What makes an antibody better against a DUF2007 domain protein?

The target, a DUF2007 domain-containing protein from Bacteroidota: MEDELKLVFTGSEIEAAFIEELLQENGIGAINRNLLSESIMAGWASGGPEDACELYVEAELAVKAEKIINDYLSSR
The starting antibody, shown as its VH and VL chains: VH: EVQLQQSGAELVKPGASVKLSCTASGFTFTNYFIHWVKQRPEKGLEWIGRINPGSGSTKYDPKFQDKATITADTSSNTAYLQLSSLTSEDTAVYYCAGQEEDVLRYWGQGTTLTVSS VL: DIQMTQSPASLSASVGETVTITCRASGNVFGWLAWYQQKQGKSPQLLVYNADNLADGVPSRFSGSGSGTQYSLKINSLQPEDFGSYYCQHYLNFPYTFGGGTKLEIK

Where does the antibody sit? It covers one helical face of the target and the loops and strand beside it. In the starting model, VH leans towards an acidic area: R50 forms a salt bridge with target E60, K59 forms one with target E58, and N52, S55 and S57 all hydrogen-bond to target D3. VL covers the helix that carries target V63, K64, K67 and I68, and reaches across to target N26. Residues are counted straight along each chain.

How far can the answers be trusted? Structures and verdicts alike are computed: each one reports how a prediction model sees the interface, and nothing here was measured in a lab. Each candidate is compared with the working design, meaning the best one so far.

Any binding penalty from F33->E in VH? This phenylalanine, in CDR-H1, rests against target M1 and E60. Yes, a penalty is predicted, and the working design stays as it is. The model gives no placement of the new glutamate firm enough to read contacts from. A likely reason is that the substitution trades a hydrophobic ring for a negative charge beside E60, which is negative too.

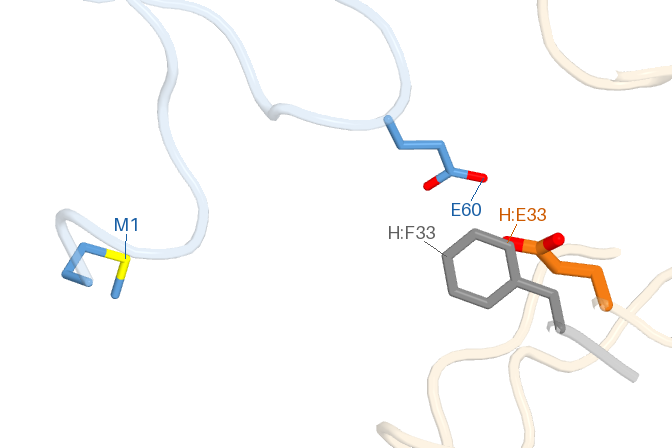
VH F33->E, with the old side chain in gray, the new one in orange and target residues M1 and E60 in blue. The close-ups each come from a single predicted structure, whose polar contacts are dashed; a bond that most other predictions lack is treated as absent in the text.

Do L92->K and Y96->F, made together in VL, help or hurt? Both positions are in CDR-L3 and both meet target K64: L92 lies against it, and Y96 hydrogen-bonds to it. The pair hurts, and by a large margin in the prediction, so neither substitution is kept. No reliable new contacts can be read. The lysine probably repels K64, since both carry positive charge, but the two changes came together and the loss can't be divided between them.

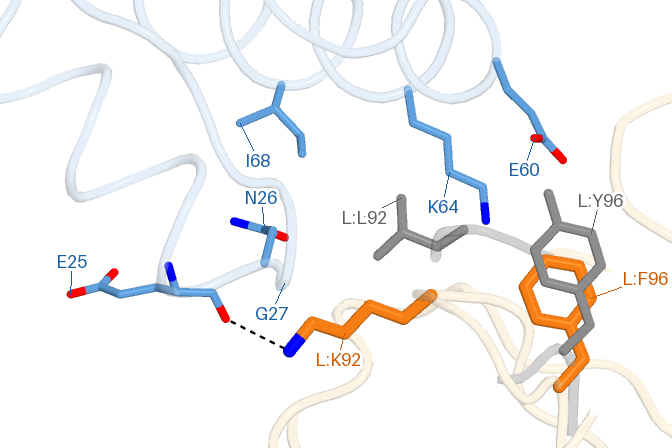
VL L92->K and Y96->F, with target residues including N26, E60, K64 and I68.

Is F30->Y in VL an upgrade? F30, in CDR-L1, sits against target N26 and I68. No, it is more of a sidegrade: the predicted binding is about the same, and the working design is unchanged. The tyrosine keeps both neighbours and adds target K67, while over in VH the hydrogen bond from S57 to target D3 disappears. Tyrosine is still a large aromatic residue, which probably explains why it fits here.

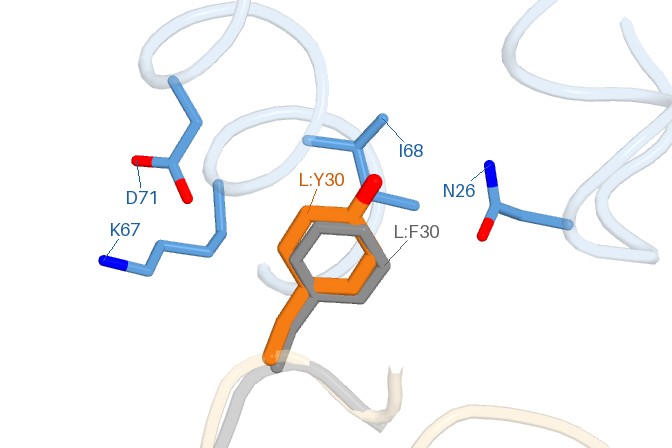
VL F30->Y, with target residues N26, K67, I68 and D71.

When you have a moment, I would like to know how the candidate with P53->T in VH and F94->L in VL compares with the working design in its affinity for the target. P53, in CDR-H2, only brushes target M1, whereas F94, in CDR-L3, lies against target E60. The candidate falls far short in predicted affinity, and the working design stands. Neither new side chain is placed with confidence. Leucine offers less surface than phenylalanine, which may matter at VL 94, but the pairing leaves the blame unassigned.

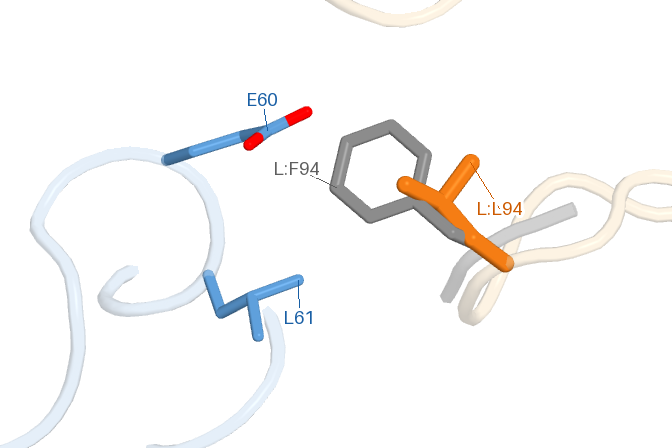
VL F94->L, with target residues E60 and L61.

I'm sorry to bother you, but could you say whether R50->K in VH is a favourable change for binding the target? R50, in CDR-H2, holds a salt bridge with target E60. The change is predicted to be neutral, neither favourable nor harmful, and it is not carried forward. The lysine keeps the salt bridge, and VL F94 now also reaches target L61. Both residues are positively charged, so either can plausibly answer the acid.

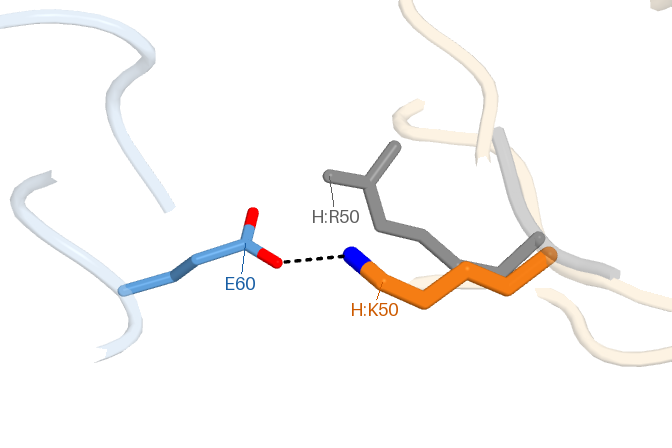
VH R50->K, with target residue E60.

Is the candidate with W32->E and F94->N, both in VL, a stronger binder than the working design? W32, in CDR-L1, lies over target V63 and K64, and F94 covers target E60. No, it is predicted to be much weaker, and the working design is kept. No dependable contacts are seen for either new residue. A glutamate might have been expected to suit K64, but two aromatic side chains are gone at once, and that lost hydrophobic surface is the likelier story. Which loss weighs more is unknown.

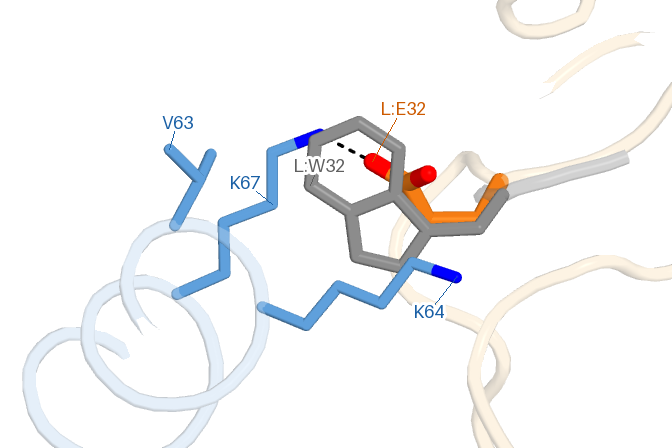
VL W32->E, with target residues V63, K64 and K67.

Any binding penalty from D102->H in VH? D102, in CDR-H3, touches target K64 and forms a salt bridge with it. Yes, a heavy one is predicted, and the substitution is dropped. The histidine has no trustworthy placement. The simplest inference is the lost negative charge: histidine can't pair with a lysine as aspartate does.

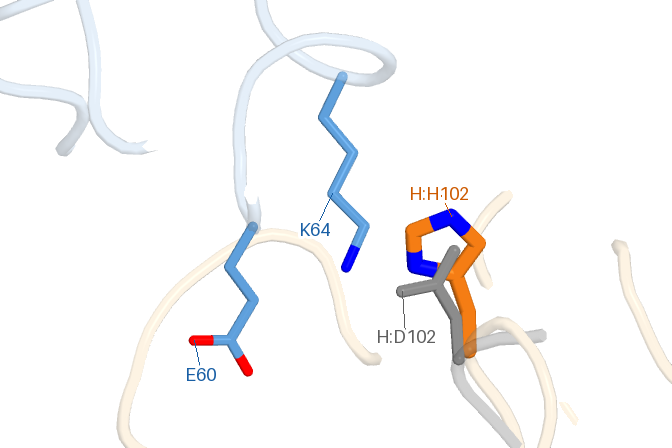
VH D102->H, laid onto the earlier design's pose, with target residues E60 and K64.

Do P53->L in VH and G31->D in VL, made together, help or hurt? P53 only grazes target M1, and G31, in CDR-L1, has no steady contact with the target. The pair helps: predicted binding is better, and both substitutions enter the working design. D31 forms a salt bridge with target K67, while L53 finds no lasting partner. Elsewhere, VL F94 gains target L61, but VH F33 leaves M1, and the hydrogen bonds from VH S55 to D3 and from VL Y96 to K64 are lost. The new acid facing a lysine is the plausible source of the gain, though no candidate tests it alone.

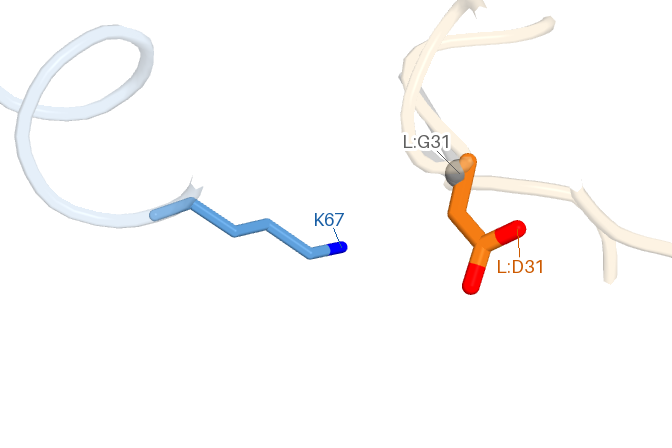
VL G31->D, with target residue K67.

Is L92->G in VL an upgrade? L92 still lies against target K64 in the new working design. No, it is a steep downgrade in the prediction, and the leucine stays. The model can't settle the altered loop's contacts. Glycine has no side chain to cover K64, and since this substitution was made alone, the loss belongs to it.

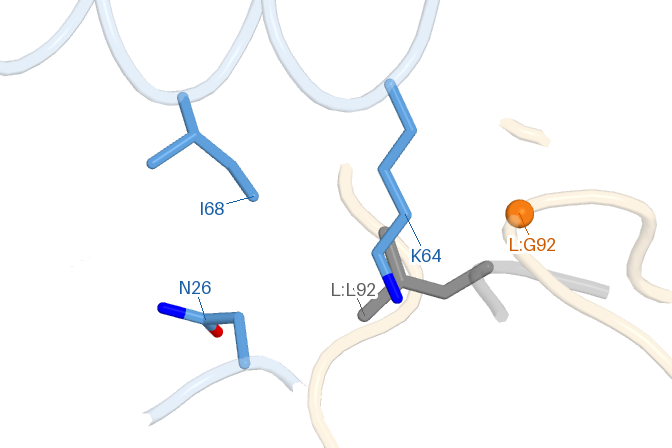
VL L92->G, with target residues N26, K64 and I68.

When you have a moment, I would like to know how the E101->D candidate, changed in VH, compares with the working design in its affinity for the target. E101, in CDR-H3, makes no steady contact with the target. The candidate matches the working design closely in predicted affinity, so nothing is carried forward. D101 makes no steady contact either, though VL Y96 recovers its hydrogen bond to target K64. A swap of one acid for a slightly shorter one, away from the target, would be expected to change little.

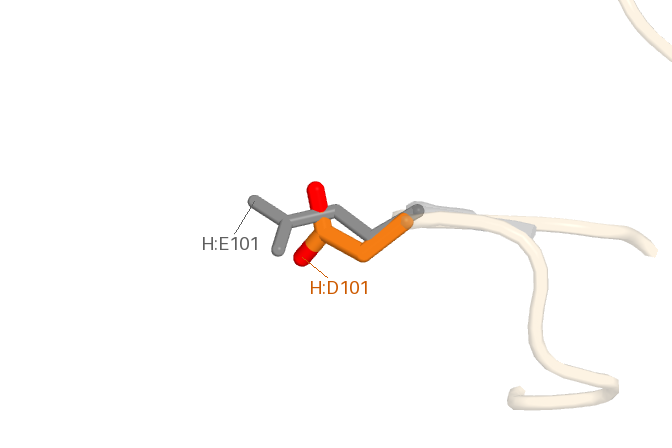
VH E101->D, where no target residue is close enough to be drawn.

I'm sorry to bother you, but could you say whether F94->R in VL is a favourable change for binding the target? F94 now covers both target E60 and L61. The prediction is neutral, and the phenylalanine remains. The arginine works differently, forming salt bridges with target E58 and E60, while VL Y96 hydrogen-bonds to E60. Attraction between opposite charges probably makes up for the lost ring.

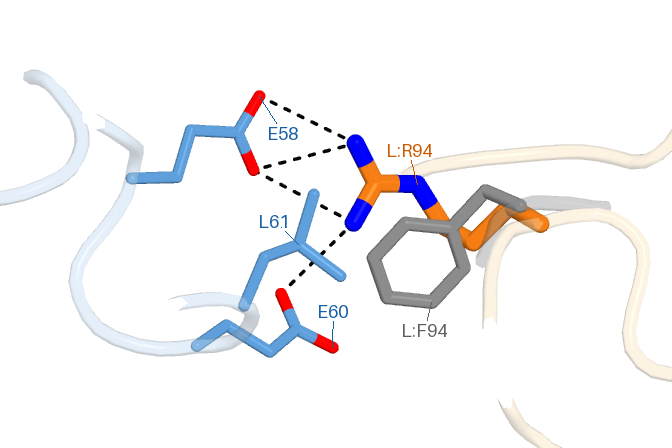
VL F94->R, with target residues E58, E60 and L61.

Is the candidate with F30->M and F94->V, both in VL, a stronger binder than the working design? F30 lies against target N26, K67 and I68, and its backbone hydrogen-bonds to K67; F94 covers target E60 and L61. No, it is predicted to be far weaker, and both phenylalanines stay. Neither replacement has a clear position. Two aromatic rings are lost together, which may well loosen this side of the interface, but their shares can't be separated.

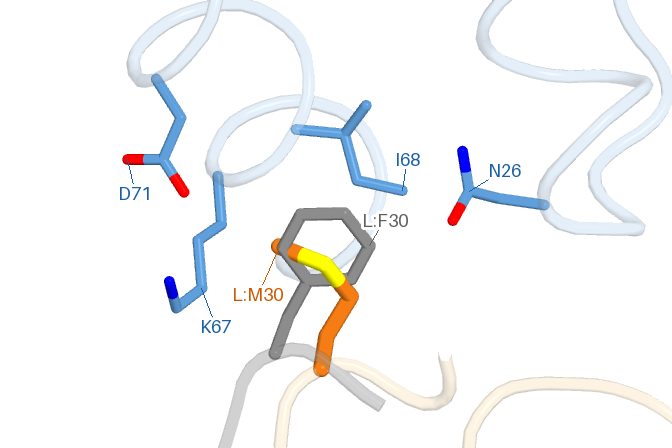
VL F30->M, with target residues N26, K67, I68 and D71.

Any binding penalty from W32->F in VL? W32 lies over target V63, K64 and K67. None; it's a bonus, with better predicted binding, and F32 joins the working design. The phenylalanine touches the same three residues. VL Y96 regains its hydrogen bond to K64, while VH D102 loses its salt bridge there. The smaller ring evidently still suits the spot, but these contacts don't fully explain why it does better.

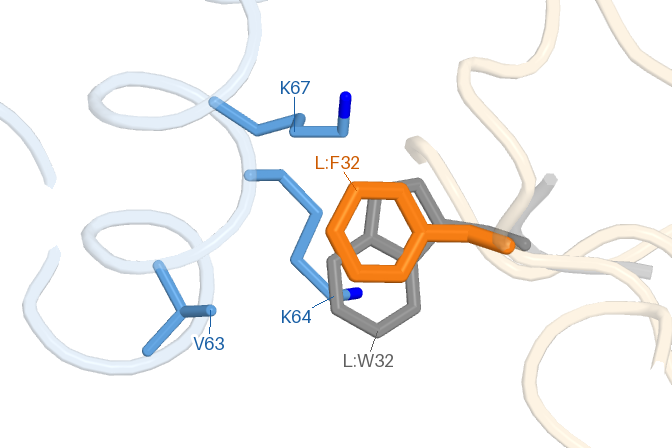
VL W32->F, with target residues V63, K64 and K67.

Do F33->P and S57->T, made together in VH, help or hurt? F33 rests on target E60, and S57, in CDR-H2, hydrogen-bonds to target D3. The pair hurts, with worse predicted binding, and the working design is unchanged. P33 hardly meets E60, and T57 hardly meets D3. VH D102 recovers its salt bridge with K64, but VL F94 loses L61. Weakened contact at both changed positions fits the result, without showing which one matters more.

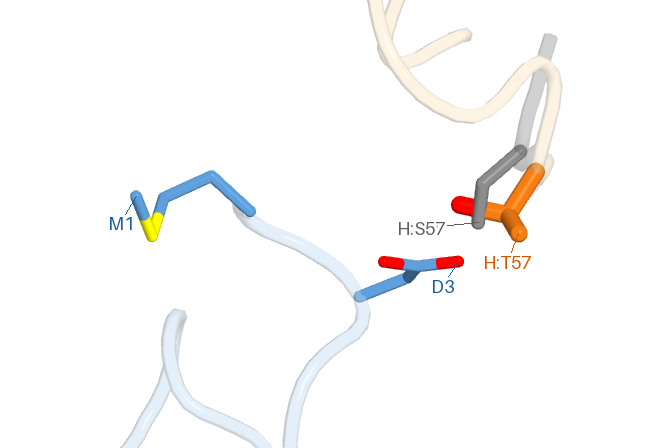
VH S57->T, with target residues M1 and D3.

Is S57->V in VH an upgrade? S57 supplies the hydrogen bond to target D3. No, a downgrade is predicted, and the serine stays. V57 has no steady contact. VL gains some, with F30 on target D71, D31 in a salt bridge with K67 and L92 on N26, but F30 leaves N26, and VH loses both F33 on E60 and the salt bridge from K59 to E58. Valine's side chain can't hydrogen-bond, which probably costs the hold on D3.

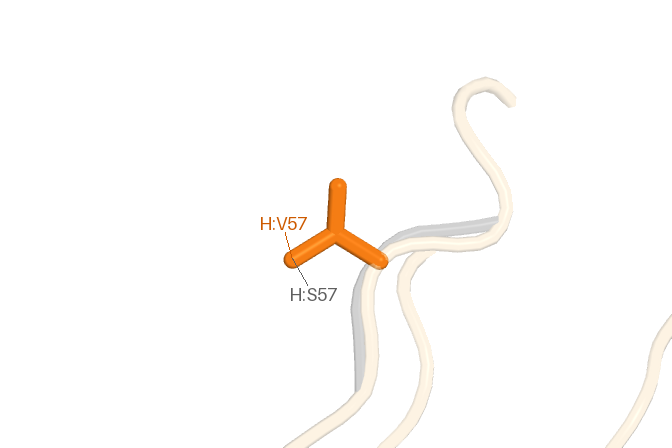
VH S57->V, with the old binder laid onto the new pose and no target residue close enough to be drawn.

Which design comes out best? The one carrying P53->L in VH with G31->D and W32->F in VL. It is predicted to bind far better than the starting antibody, though the model is only moderately confident in its interface.

The best design, as VH and VL: VH: EVQLQQSGAELVKPGASVKLSCTASGFTFTNYFIHWVKQRPEKGLEWIGRINLGSGSTKYDPKFQDKATITADTSSNTAYLQLSSLTSEDTAVYYCAGQEEDVLRYWGQGTTLTVSS VL: DIQMTQSPASLSASVGETVTITCRASGNVFDFLAWYQQKQGKSPQLLVYNADNLADGVPSRFSGSGSGTQYSLKINSLQPEDFGSYYCQHYLNFPYTFGGGTKLEIK

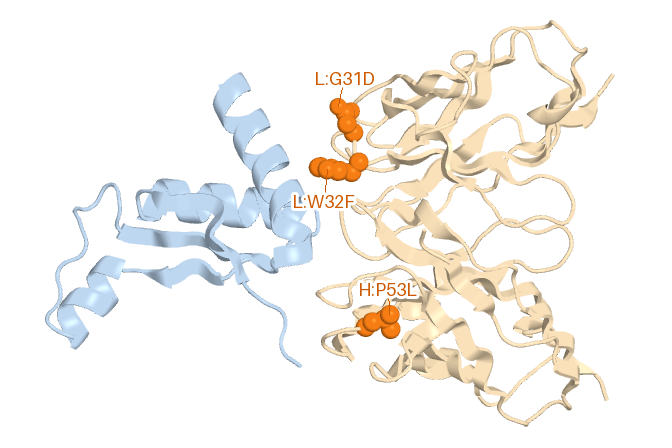
The whole complex, with the target in pale blue, the binder in pale orange and the side chains that differ from the start as orange spheres.

What does this target want from a binder? On the VH side, the predictions favor positive charge facing the target's acids. Position 50 accepts arginine or lysine opposite E60, and K59, never varied, pairs with E58. Position 57 favors serine, which hydrogen-bonds to D3; valine alone does worse, and threonine does worse in a pair. Position 33 favors phenylalanine, since glutamate loses alone and proline loses in a pair. Position 102 favors aspartate over histidine near K64, even though its salt bridge is absent from the best model.

And on the VL side? Aromatic residues do well over the helix: phenylalanine or tyrosine at 30, and phenylalanine ahead of tryptophan at 32. Position 92 needs a real side chain, and leucine serves. Position 94 takes phenylalanine or arginine, while leucine, asparagine and valine appear only in failing pairs. Aspartate at 31 is promising opposite K67, but it arrived with a partner, and its salt bridge is not steady in the best model.

What is best avoided? The predictions speak against an acid at VH 33 beside E60 and against stripping VL 92 down to glycine. They also give reason for caution, though only from paired changes, about a lysine at VL 92 near K64 and about giving up two VL aromatics at once.